# Nanobody design against a TRAM domain-containing protein

The target is a TRAM domain-containing protein from a viral metagenome.

Target sequence: MKGDRIQVRAIRGKEGSIVSRLPDGKIVLFSKIDPLSANIKINDVVEGEIMYDTSKYIVLKPNTIISTTEPILLEGQLHLDADGSAFVNIEENSINEYRGAIEDGKKVRVEI

Starting nanobody: QVQLQESGGGLVAAGGSLRLSCAASGNTFSINIMGWYRQAPGKERELVASIDTGGSTYYADSVKGRFTISRDNAKNTVYLAMASLKPEDTAVYYCAAAEDPGGVDVRYFSEIVDYWGQGTQVTVSS

Structure prediction before any mutation:
């Protein structure tokens, strides 16, 4: 693990920090020593090198911010009204991880 | 393997000051970040302040300018000096600590907390 190169998507952590998670849920923290870490924004895709790999977390040295335009993927249930209107009831956990990158009134596209 | 003991809580008038202490004992050699949380009745526990062995600090916006965290590394003891206290500061205050091999920014404390104290009550009367 230490020394491996990985790609992660930045999300909102506790206290407004910018973090990521591996598929198994393990938290990824970005090294403060590297100045690129200050440029990472929620929903960026970051390629970096693992500096520390403990039983609880990974510390990643970012090498490149690969993408800043990835779609934010939110999960929810589509509701269709008899009058032709529709809405999607979005899961709170999905919204919370991207809070700060989404705003009330934002125009979105829904894919089914 | 690490035990945290808070002290210094109590009743204080609004505008007053109070100083909390928390001593860590046991296998403390890898404790790098310590901090304070609080929980008011009916509310979620929230981070108040954290500090690492190098003296880097983090404060919640609600306490900036009024609270000061400090640390005595030789005693493995963290302090919270609270000034200009308001009734909204009334809560149980919990000491917390994290093991860290080094390099973790103090801002990440909430992501990595390992140990919690029993809590000490702070009550600010109006």
């Amino acid at each position: 693990m230490k020394g491996d190169r990985i790609q992660v998507r930045a999300i909102r952590g506790k206290e407004g920090s910018i973090v990521s998670r591996l598929p198994d849920g393990k938290i990824v923290l970005f090294s403060k020593i590297d100045p690129l870490s200050a440029n990472i924004k929620i929903n960026d895709v970051v390629e970096g090198e693992i500096m520390y790999d403990t039983s609880k977390y990974i510390v990643l040295k970012p090498n490149t911010i690969i993408s800043t335009t990835e779609p934010i993927l939110l999960e929810g249930q589509l509701h269709l009204d008899a009058d032709g209107s529709a809405f999607v009831n979005i899961e709170e956990n999905s919204i919370n991880e991207y809070r700060g990158a989404i705003e009330d009134g934002k125009k979105v596209r829904v894919e089914i | 393997q690490v035990q945290l003991q808070e002290s210094g809580g109590g009743l204080v008038a609004a505008g007053g000051s109070l100083r909390l202490s928390c001593a860590a004992s046991g296998n403390t050699f890898s404790i790098n970040i310590m901090g304070w949380y609080r929980q008011a009745p009916g509310k979620e526990r929230e981070l108040v302040a954290s500090i690492d062995t190098g003296g880097s600090t983090y404060y919640a916006d609600s306490v900036k300018g009024r609270f000061t965290i400090s640390r005595d590394n030789a005693k493995n003891t963290v302090y919270l000096a609270m000034a200009s206290l308001k009734p909204e500061d009334t809560a149980v205050y919990y000491c917390a600590a994290a093991e860290d091999p080094g390099g973790v920014d103090v801002r990440y404390f909430s992501e990595i907390v390992d140990y919690w104290g029993q809590g000490t009550q702070v009550t600010v009367s109006s």

All structures and outcomes here are computed predictions, untested by experiment.

1. The first mutant carries p.Val104Met, p.Tyr108Phe and p.Ser110Asp in the binder's CDR3 loop. Val104 lies against target Leu29 and Tyr57, and Ser110 against target Lys14. Tyr108 covers target Ser17, Val19 and Leu29 and hydrogen bonds to the target backbone at Ile18 and Phe30. Computed binding goes down sharply, so the starting nanobody remains the working design. No reliable pose emerges, though losing the tyrosine hydroxyl is one plausible cost.

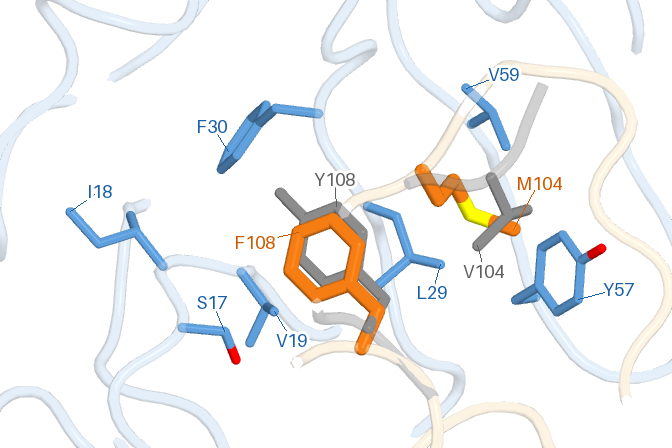
Mutations p.Tyr108Phe and p.Val104Met, with old side chains gray, new ones orange, and target residues including Val19, Leu29 and Tyr57 blue. Only one of the repeated predictions is pictured each time, with dashes for its possible hydrogen bonds; some don't hold up in repeat predictions, and the text doesn't count them.

2. Next, p.Tyr108Phe is paired with p.Ile112Val. Binder Ile112 rests on target Tyr57, and its backbone hydrogen bonds to target Lys56. The mutant is predicted to bind more weakly and is set aside. Its placement is uncertain, but both mutations trim contacting side chains, which may loosen the fit.

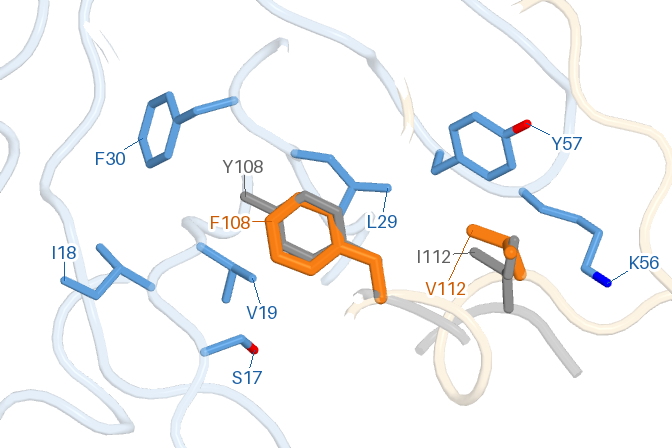
Mutations p.Tyr108Phe and p.Ile112Val beside target Ile18, Phe30, Lys56 and Tyr57.

3. Mutations p.Asp100Glu and p.Asp105Asn alter two CDR3 acids: Asp100 grazes target Tyr57, while Asp105 forms a salt bridge with target Lys32. A weaker binder is expected, and the working design stands. The new contacts cannot be trusted, although neutral asparagine would necessarily give up the salt bridge.

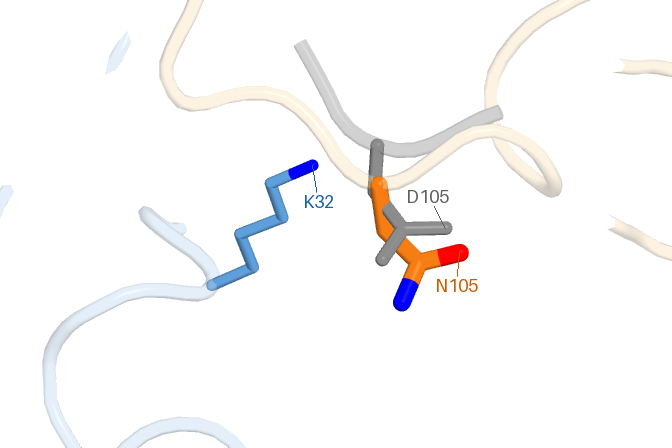
Mutation p.Asp105Asn with target Lys32.

4. This mutant combines p.Phe109Leu, at a CDR3 position without lasting target contact, and p.Ile112Pro, at the residue engaging target Lys56 and Tyr57. It is predicted to bind much more weakly and is dropped. There is no dependable pose. Proline lacks an amide hydrogen and restricts the backbone, so it may disrupt the bond to target Lys56.

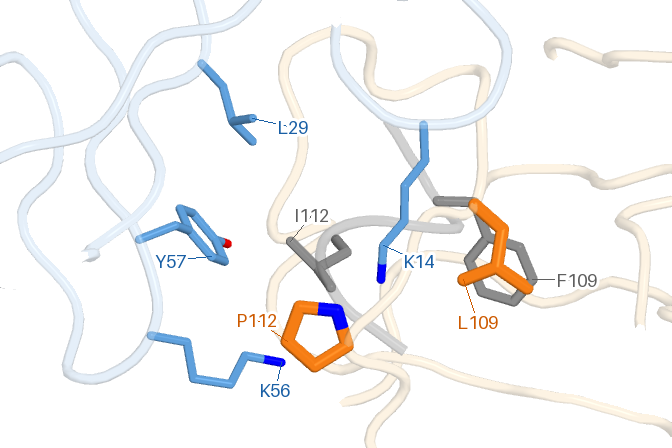
Mutations p.Ile112Pro and p.Phe109Leu, overlaid on the working design's pose near target Lys14, Leu29, Lys56 and Tyr57.

5. Mutations p.Asp100Trp, p.Gly102Asn and p.Gly103Asp enlarge three CDR3 residues. Asp100 brushes target Tyr57, Gly102 brushes target Tyr52, and Gly103 has no consistent partner. Computed binding goes down, and none is kept. With the binding geometry unresolved, crowding or lost glycine flexibility are only guesses.

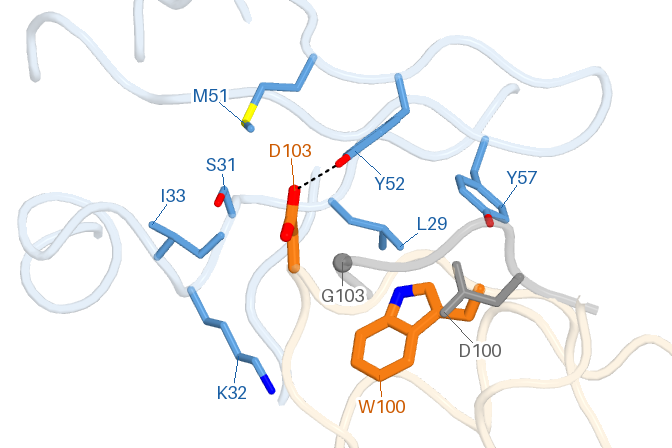
Mutations p.Gly103Asp and p.Asp100Trp among target Ser31, Lys32, Tyr52 and Tyr57.

6. Here p.Pro101Tyr replaces a CDR3 proline that lightly touches target Thr54 and Tyr57, and p.Tyr108Gln replaces the ring over target Ser17, Val19 and Leu29. The mutant is expected to be a weaker binder and is not adopted. Tyr101 contacts target Tyr52 and Thr54, with a backbone hydrogen bond to the former. Gln108 retains target Ile18 and Leu29 but loses Ser17, Val19 and Phe30, which may outweigh those gains.

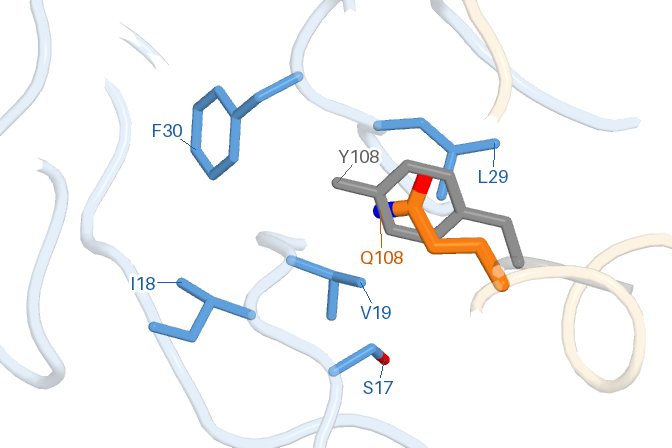
Mutation p.Tyr108Gln with target Ser17, Ile18, Val19, Leu29 and Phe30.

7. Mutations p.Glu99Ile, p.Pro101Met and p.Asp105Gln come together in CDR3. Glu99 skims target Lys56 and Tyr57, Pro101 skims target Thr54 and Tyr57, and Asp105 pairs with target Lys32. Computed binding falls steeply, leaving the working design unchanged. The mutant has no clear placement; removing two acids near target lysines may contribute.

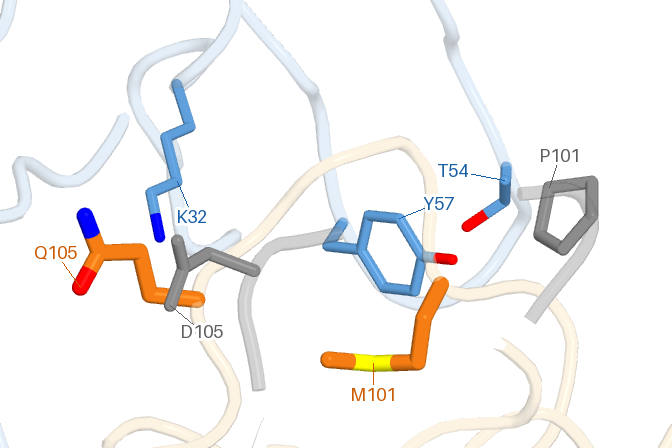
Mutations p.Pro101Met and p.Asp105Gln, overlaid on the working design's pose near target Lys32, Thr54 and Tyr57.

8. In CDR2, p.Tyr58His changes a residue just touching target Glu15, while p.Gly103Thr adds a side chain where CDR3 has no regular contact. This mutant is predicted to bind more tightly and becomes the working design. His58 holds no stable contact, and Thr103 only grazes target Lys32 and Val59, so the contacts do not explain the gain.

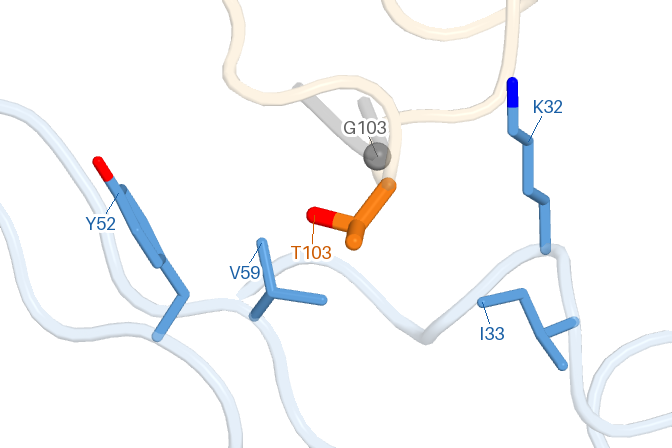
Mutation p.Gly103Thr near target Lys32, Ile33, Tyr52 and Val59.

9. The next mutations are p.Tyr108Arg, p.Ser110Asn and p.Glu111Arg. Tyr108 still covers target Ser17, Val19 and Leu29, and Ser110 meets target Lys14. Glu111 lies against target Lys14, Val19, Ile27 and Leu29, hydrogen bonding to target Ser17 and the Lys14 backbone. A far weaker binder is expected, and the mutant is discarded. No convincing pose results, perhaps because two arginines suit a largely hydrophobic patch beside a lysine poorly.

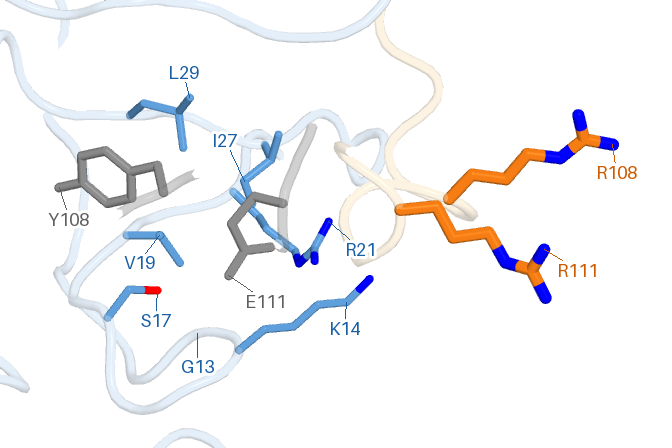
Mutations p.Glu111Arg and p.Tyr108Arg, overlaid on the working design's pose near target Lys14, Val19, Arg21, Ile27 and Leu29.

10. Mutations p.Asp100Phe and p.Pro101Arg replace an acid that brushes target Tyr57 and a proline now resting on target Tyr52. Computed binding goes down, so neither is retained. Phe100 reaches target Leu29, Tyr57 and Val59, while Arg101 keeps target Tyr52 and adds a backbone hydrogen bond to target Tyr57. However, binder Val104 loses target Leu29 and Tyr57, suggesting that the new ring displaces existing packing.

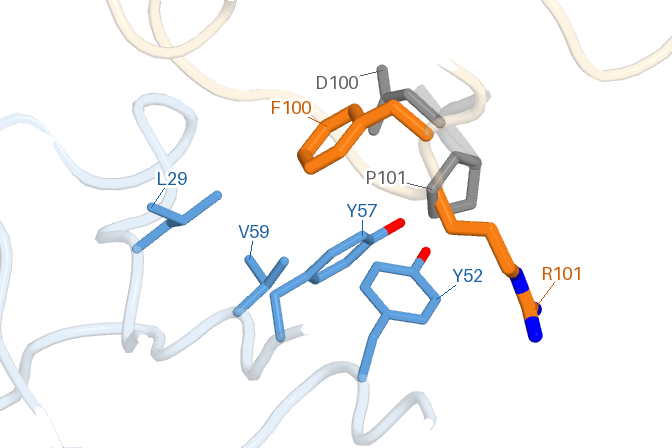
Mutations p.Asp100Phe and p.Pro101Arg with target Leu29, Tyr52, Tyr57 and Val59.

11. This mutant carries p.Thr103Ser, p.Phe109Leu and p.Glu111Tyr. Thr103 skims target Lys32 and Val59, Phe109 has no steady partner, and Glu111 occupies the patch of target Lys14, Val19, Ile27 and Leu29. Computed binding goes up greatly, and all three enter the working design. Tyr111 keeps that packing and the hydrogen bond to the target Lys14 backbone, while Ser103 pairs backbone to backbone with target Lys32. Binder His58 now hydrogen bonds to target Glu15, although binder Val104 and Asp105 lose packing. An aromatic ring probably suits the hydrophobic patch better than a carboxylate, but its share of the gain is not isolated.

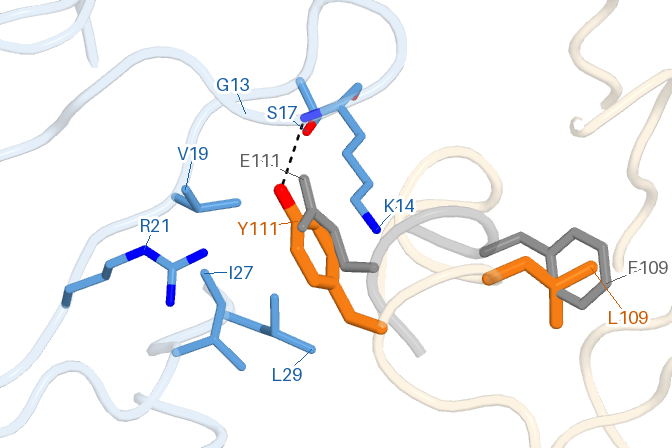
Mutations p.Glu111Tyr and p.Phe109Leu beside target Lys14, Val19, Ile27 and Leu29.

12. Mutations p.Arg107Tyr and p.Tyr111Arg exchange two CDR3 side chains. Arg107 contacts target Glu15 and Ser17 and hydrogen bonds to the target Gly16 backbone; Tyr111 covers the patch around target Ile27. The mutant is predicted to bind far more weakly and is left behind. It cannot be placed reliably, but a second setback with arginine at binder position 111 suggests that positive charge fits badly there.

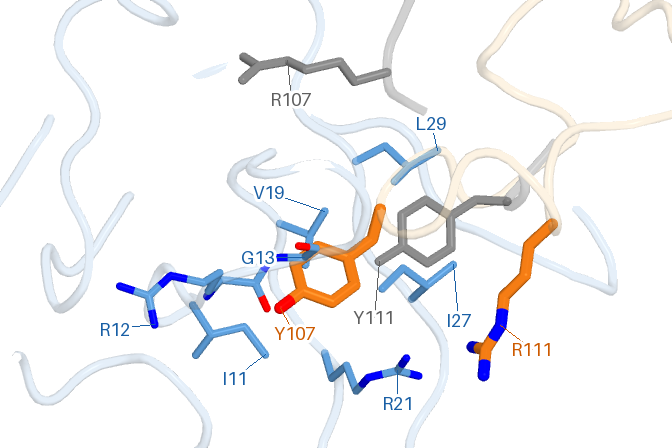
Mutations p.Tyr111Arg and p.Arg107Tyr, overlaid on the working design's pose near target Val19, Arg21, Ile27 and Leu29.

13. Here p.Asp52Gly in CDR2 joins p.Gly102Glu and p.Tyr108Phe. Asp52 has no persistent contact, the Gly102 backbone hydrogen bonds to target Ser31, and Tyr108 bonds to the target backbone at Ile18 and Phe30. Computed binding drops sharply, and the working design stays. Phe108 preserves the ring's packing but loses both hydrogen bonds, while Gly52 and Glu102 make no lasting contact. The hydroxyl probably matters, though the lost bond to target Ser31 could also contribute.

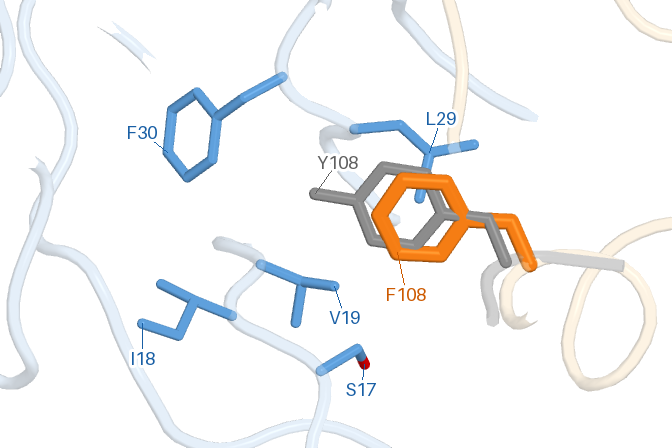
Mutation p.Tyr108Phe with target Ser17, Ile18, Val19, Leu29 and Phe30.

14. Mutations p.Glu99Lys and p.Ile112Met change an acid now without a regular partner and a side chain resting on target Tyr57. The result is expected to be a stronger binder and becomes the working design. Met112 spans target Leu29 and Tyr57 and makes a backbone hydrogen bond to target Lys56, whereas Lys99 only grazes target Tyr57. The bond to target Ser31 passes from binder Gly102 to Ser103. Methionine's longer reach may help, but the charge reversal is not tested separately.

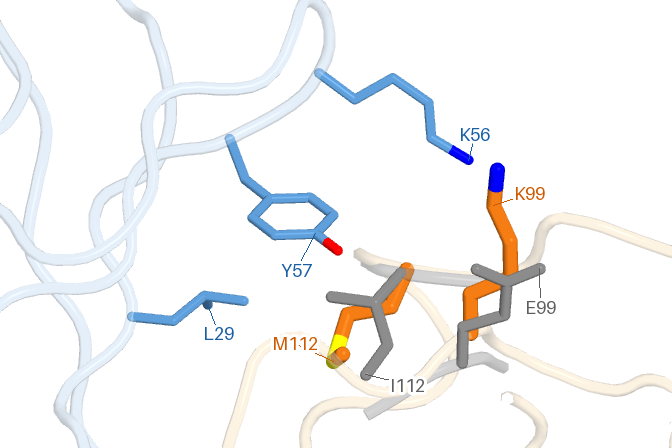
Mutations p.Ile112Met and p.Glu99Lys near target Leu29, Lys56 and Tyr57.

15. This mutant combines p.Gly102Arg, p.Arg107Tyr and p.Tyr108Pro. Gly102 brushes target Tyr52, Arg107 engages target Glu15 through Ser17, and Tyr108 bonds to target Ile18 and Phe30. Much weaker binding is predicted, so none is kept. The binder shifts: Arg102 meets target Tyr52, Tyr107 moves to target Phe30 and Lys32, and Pro108 retains only target Ser17 and Val19. Binder Leu47 and His58 both lose target Glu15, suggesting that the replaced residues help hold the nanobody's orientation.

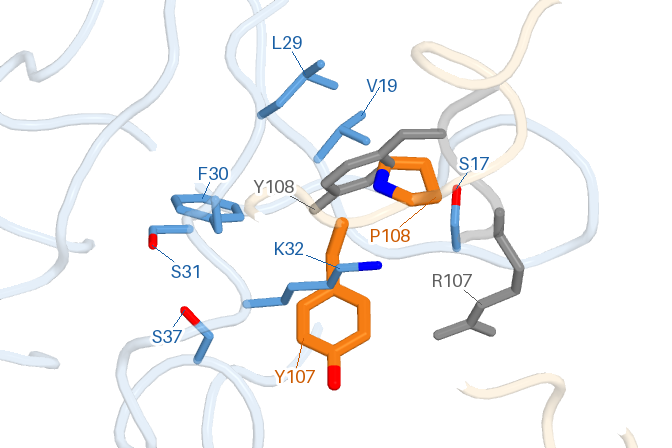
Mutations p.Tyr108Pro and p.Arg107Tyr among target Ser17, Val19, Phe30 and Lys32.

16. Mutations p.Pro101Arg, p.Asp105Asn and p.Tyr111Asp are tested together. Pro101 sits against target Tyr52 and Tyr57, Asp105 only skims target Lys32, and Tyr111 covers target Lys14, Val19, Ile27 and Leu29. Computed binding goes down a long way, and the mutant is dropped. No trustworthy pose is available, but a short, charged aspartate would probably leave much of the hydrophobic patch uncovered.

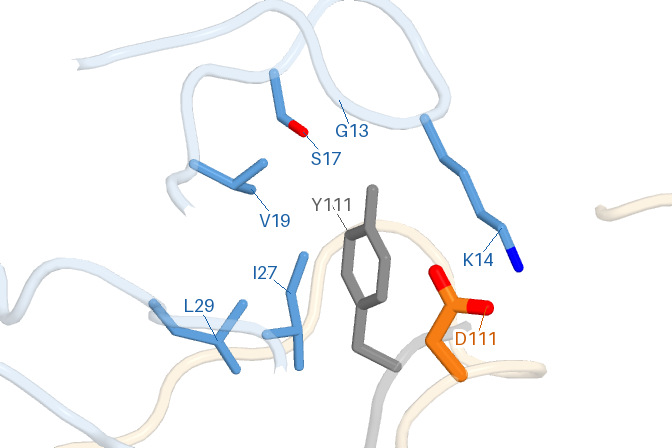
Mutation p.Tyr111Asp, overlaid on the working design's pose near target Lys14, Val19, Ile27 and Leu29.

The best design is mutant 14, predicted to bind far more tightly than the starting nanobody, with a confidently modelled interface. Relative to the start, it carries p.Tyr58His, p.Glu99Lys, p.Gly103Ser, p.Phe109Leu, p.Glu111Tyr and p.Ile112Met.

Final nanobody: QVQLQESGGGLVAAGGSLRLSCAASGNTFSINIMGWYRQAPGKERELVASIDTGGSTHYADSVKGRFTISRDNAKNTVYLAMASLKPEDTAVYYCAAAKDPGSVDVRYLSYMVDYWGQGTQVTVSS

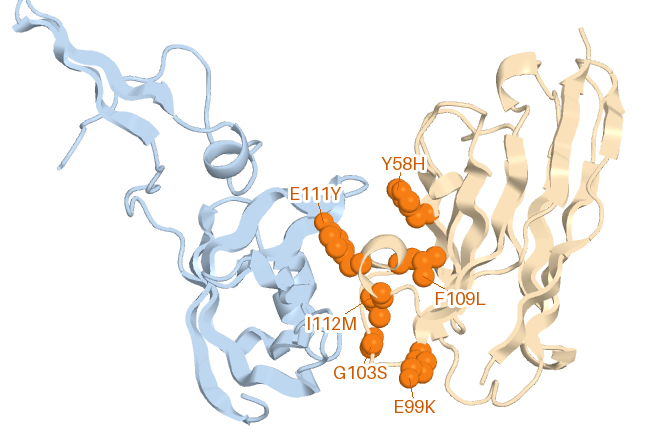
The whole final complex, with the target pale blue, the binder pale orange and side chains that differ from the start as orange spheres.

The predictions favor a CDR3 that covers the target's hydrophobic strand residues Val19, Ile27 and Leu29 while hydrogen bonding to nearby backbone. Tyrosine does both at binder positions 108 and 111. Beside them, a flexible hydrophobic residue such as binder Met112 bridges target Leu29 and Tyr57. Earlier in the loop, the favored design keeps compact residues: Pro101 against target Tyr52 and Tyr57, Gly102, Ser103 bonding through its backbone to target Ser31 and Lys32, and Val104 against target Val59. Around this core, binder Arg107, His58 and framework Leu47 meet target Glu15, and binder Asp114 forms a salt bridge with target Lys56.

The predictions disfavor mutants that replace binder Tyr108, even with phenylalanine, or that put arginine or aspartate at 111, proline or valine at 112, tyrosine at 107, or larger residues at 100 to 102. Mutants that neutralize binder Asp105 also fare poorly, although its final contact is marginal. Every mutant changes several residues, so these preferences are inferred from combinations.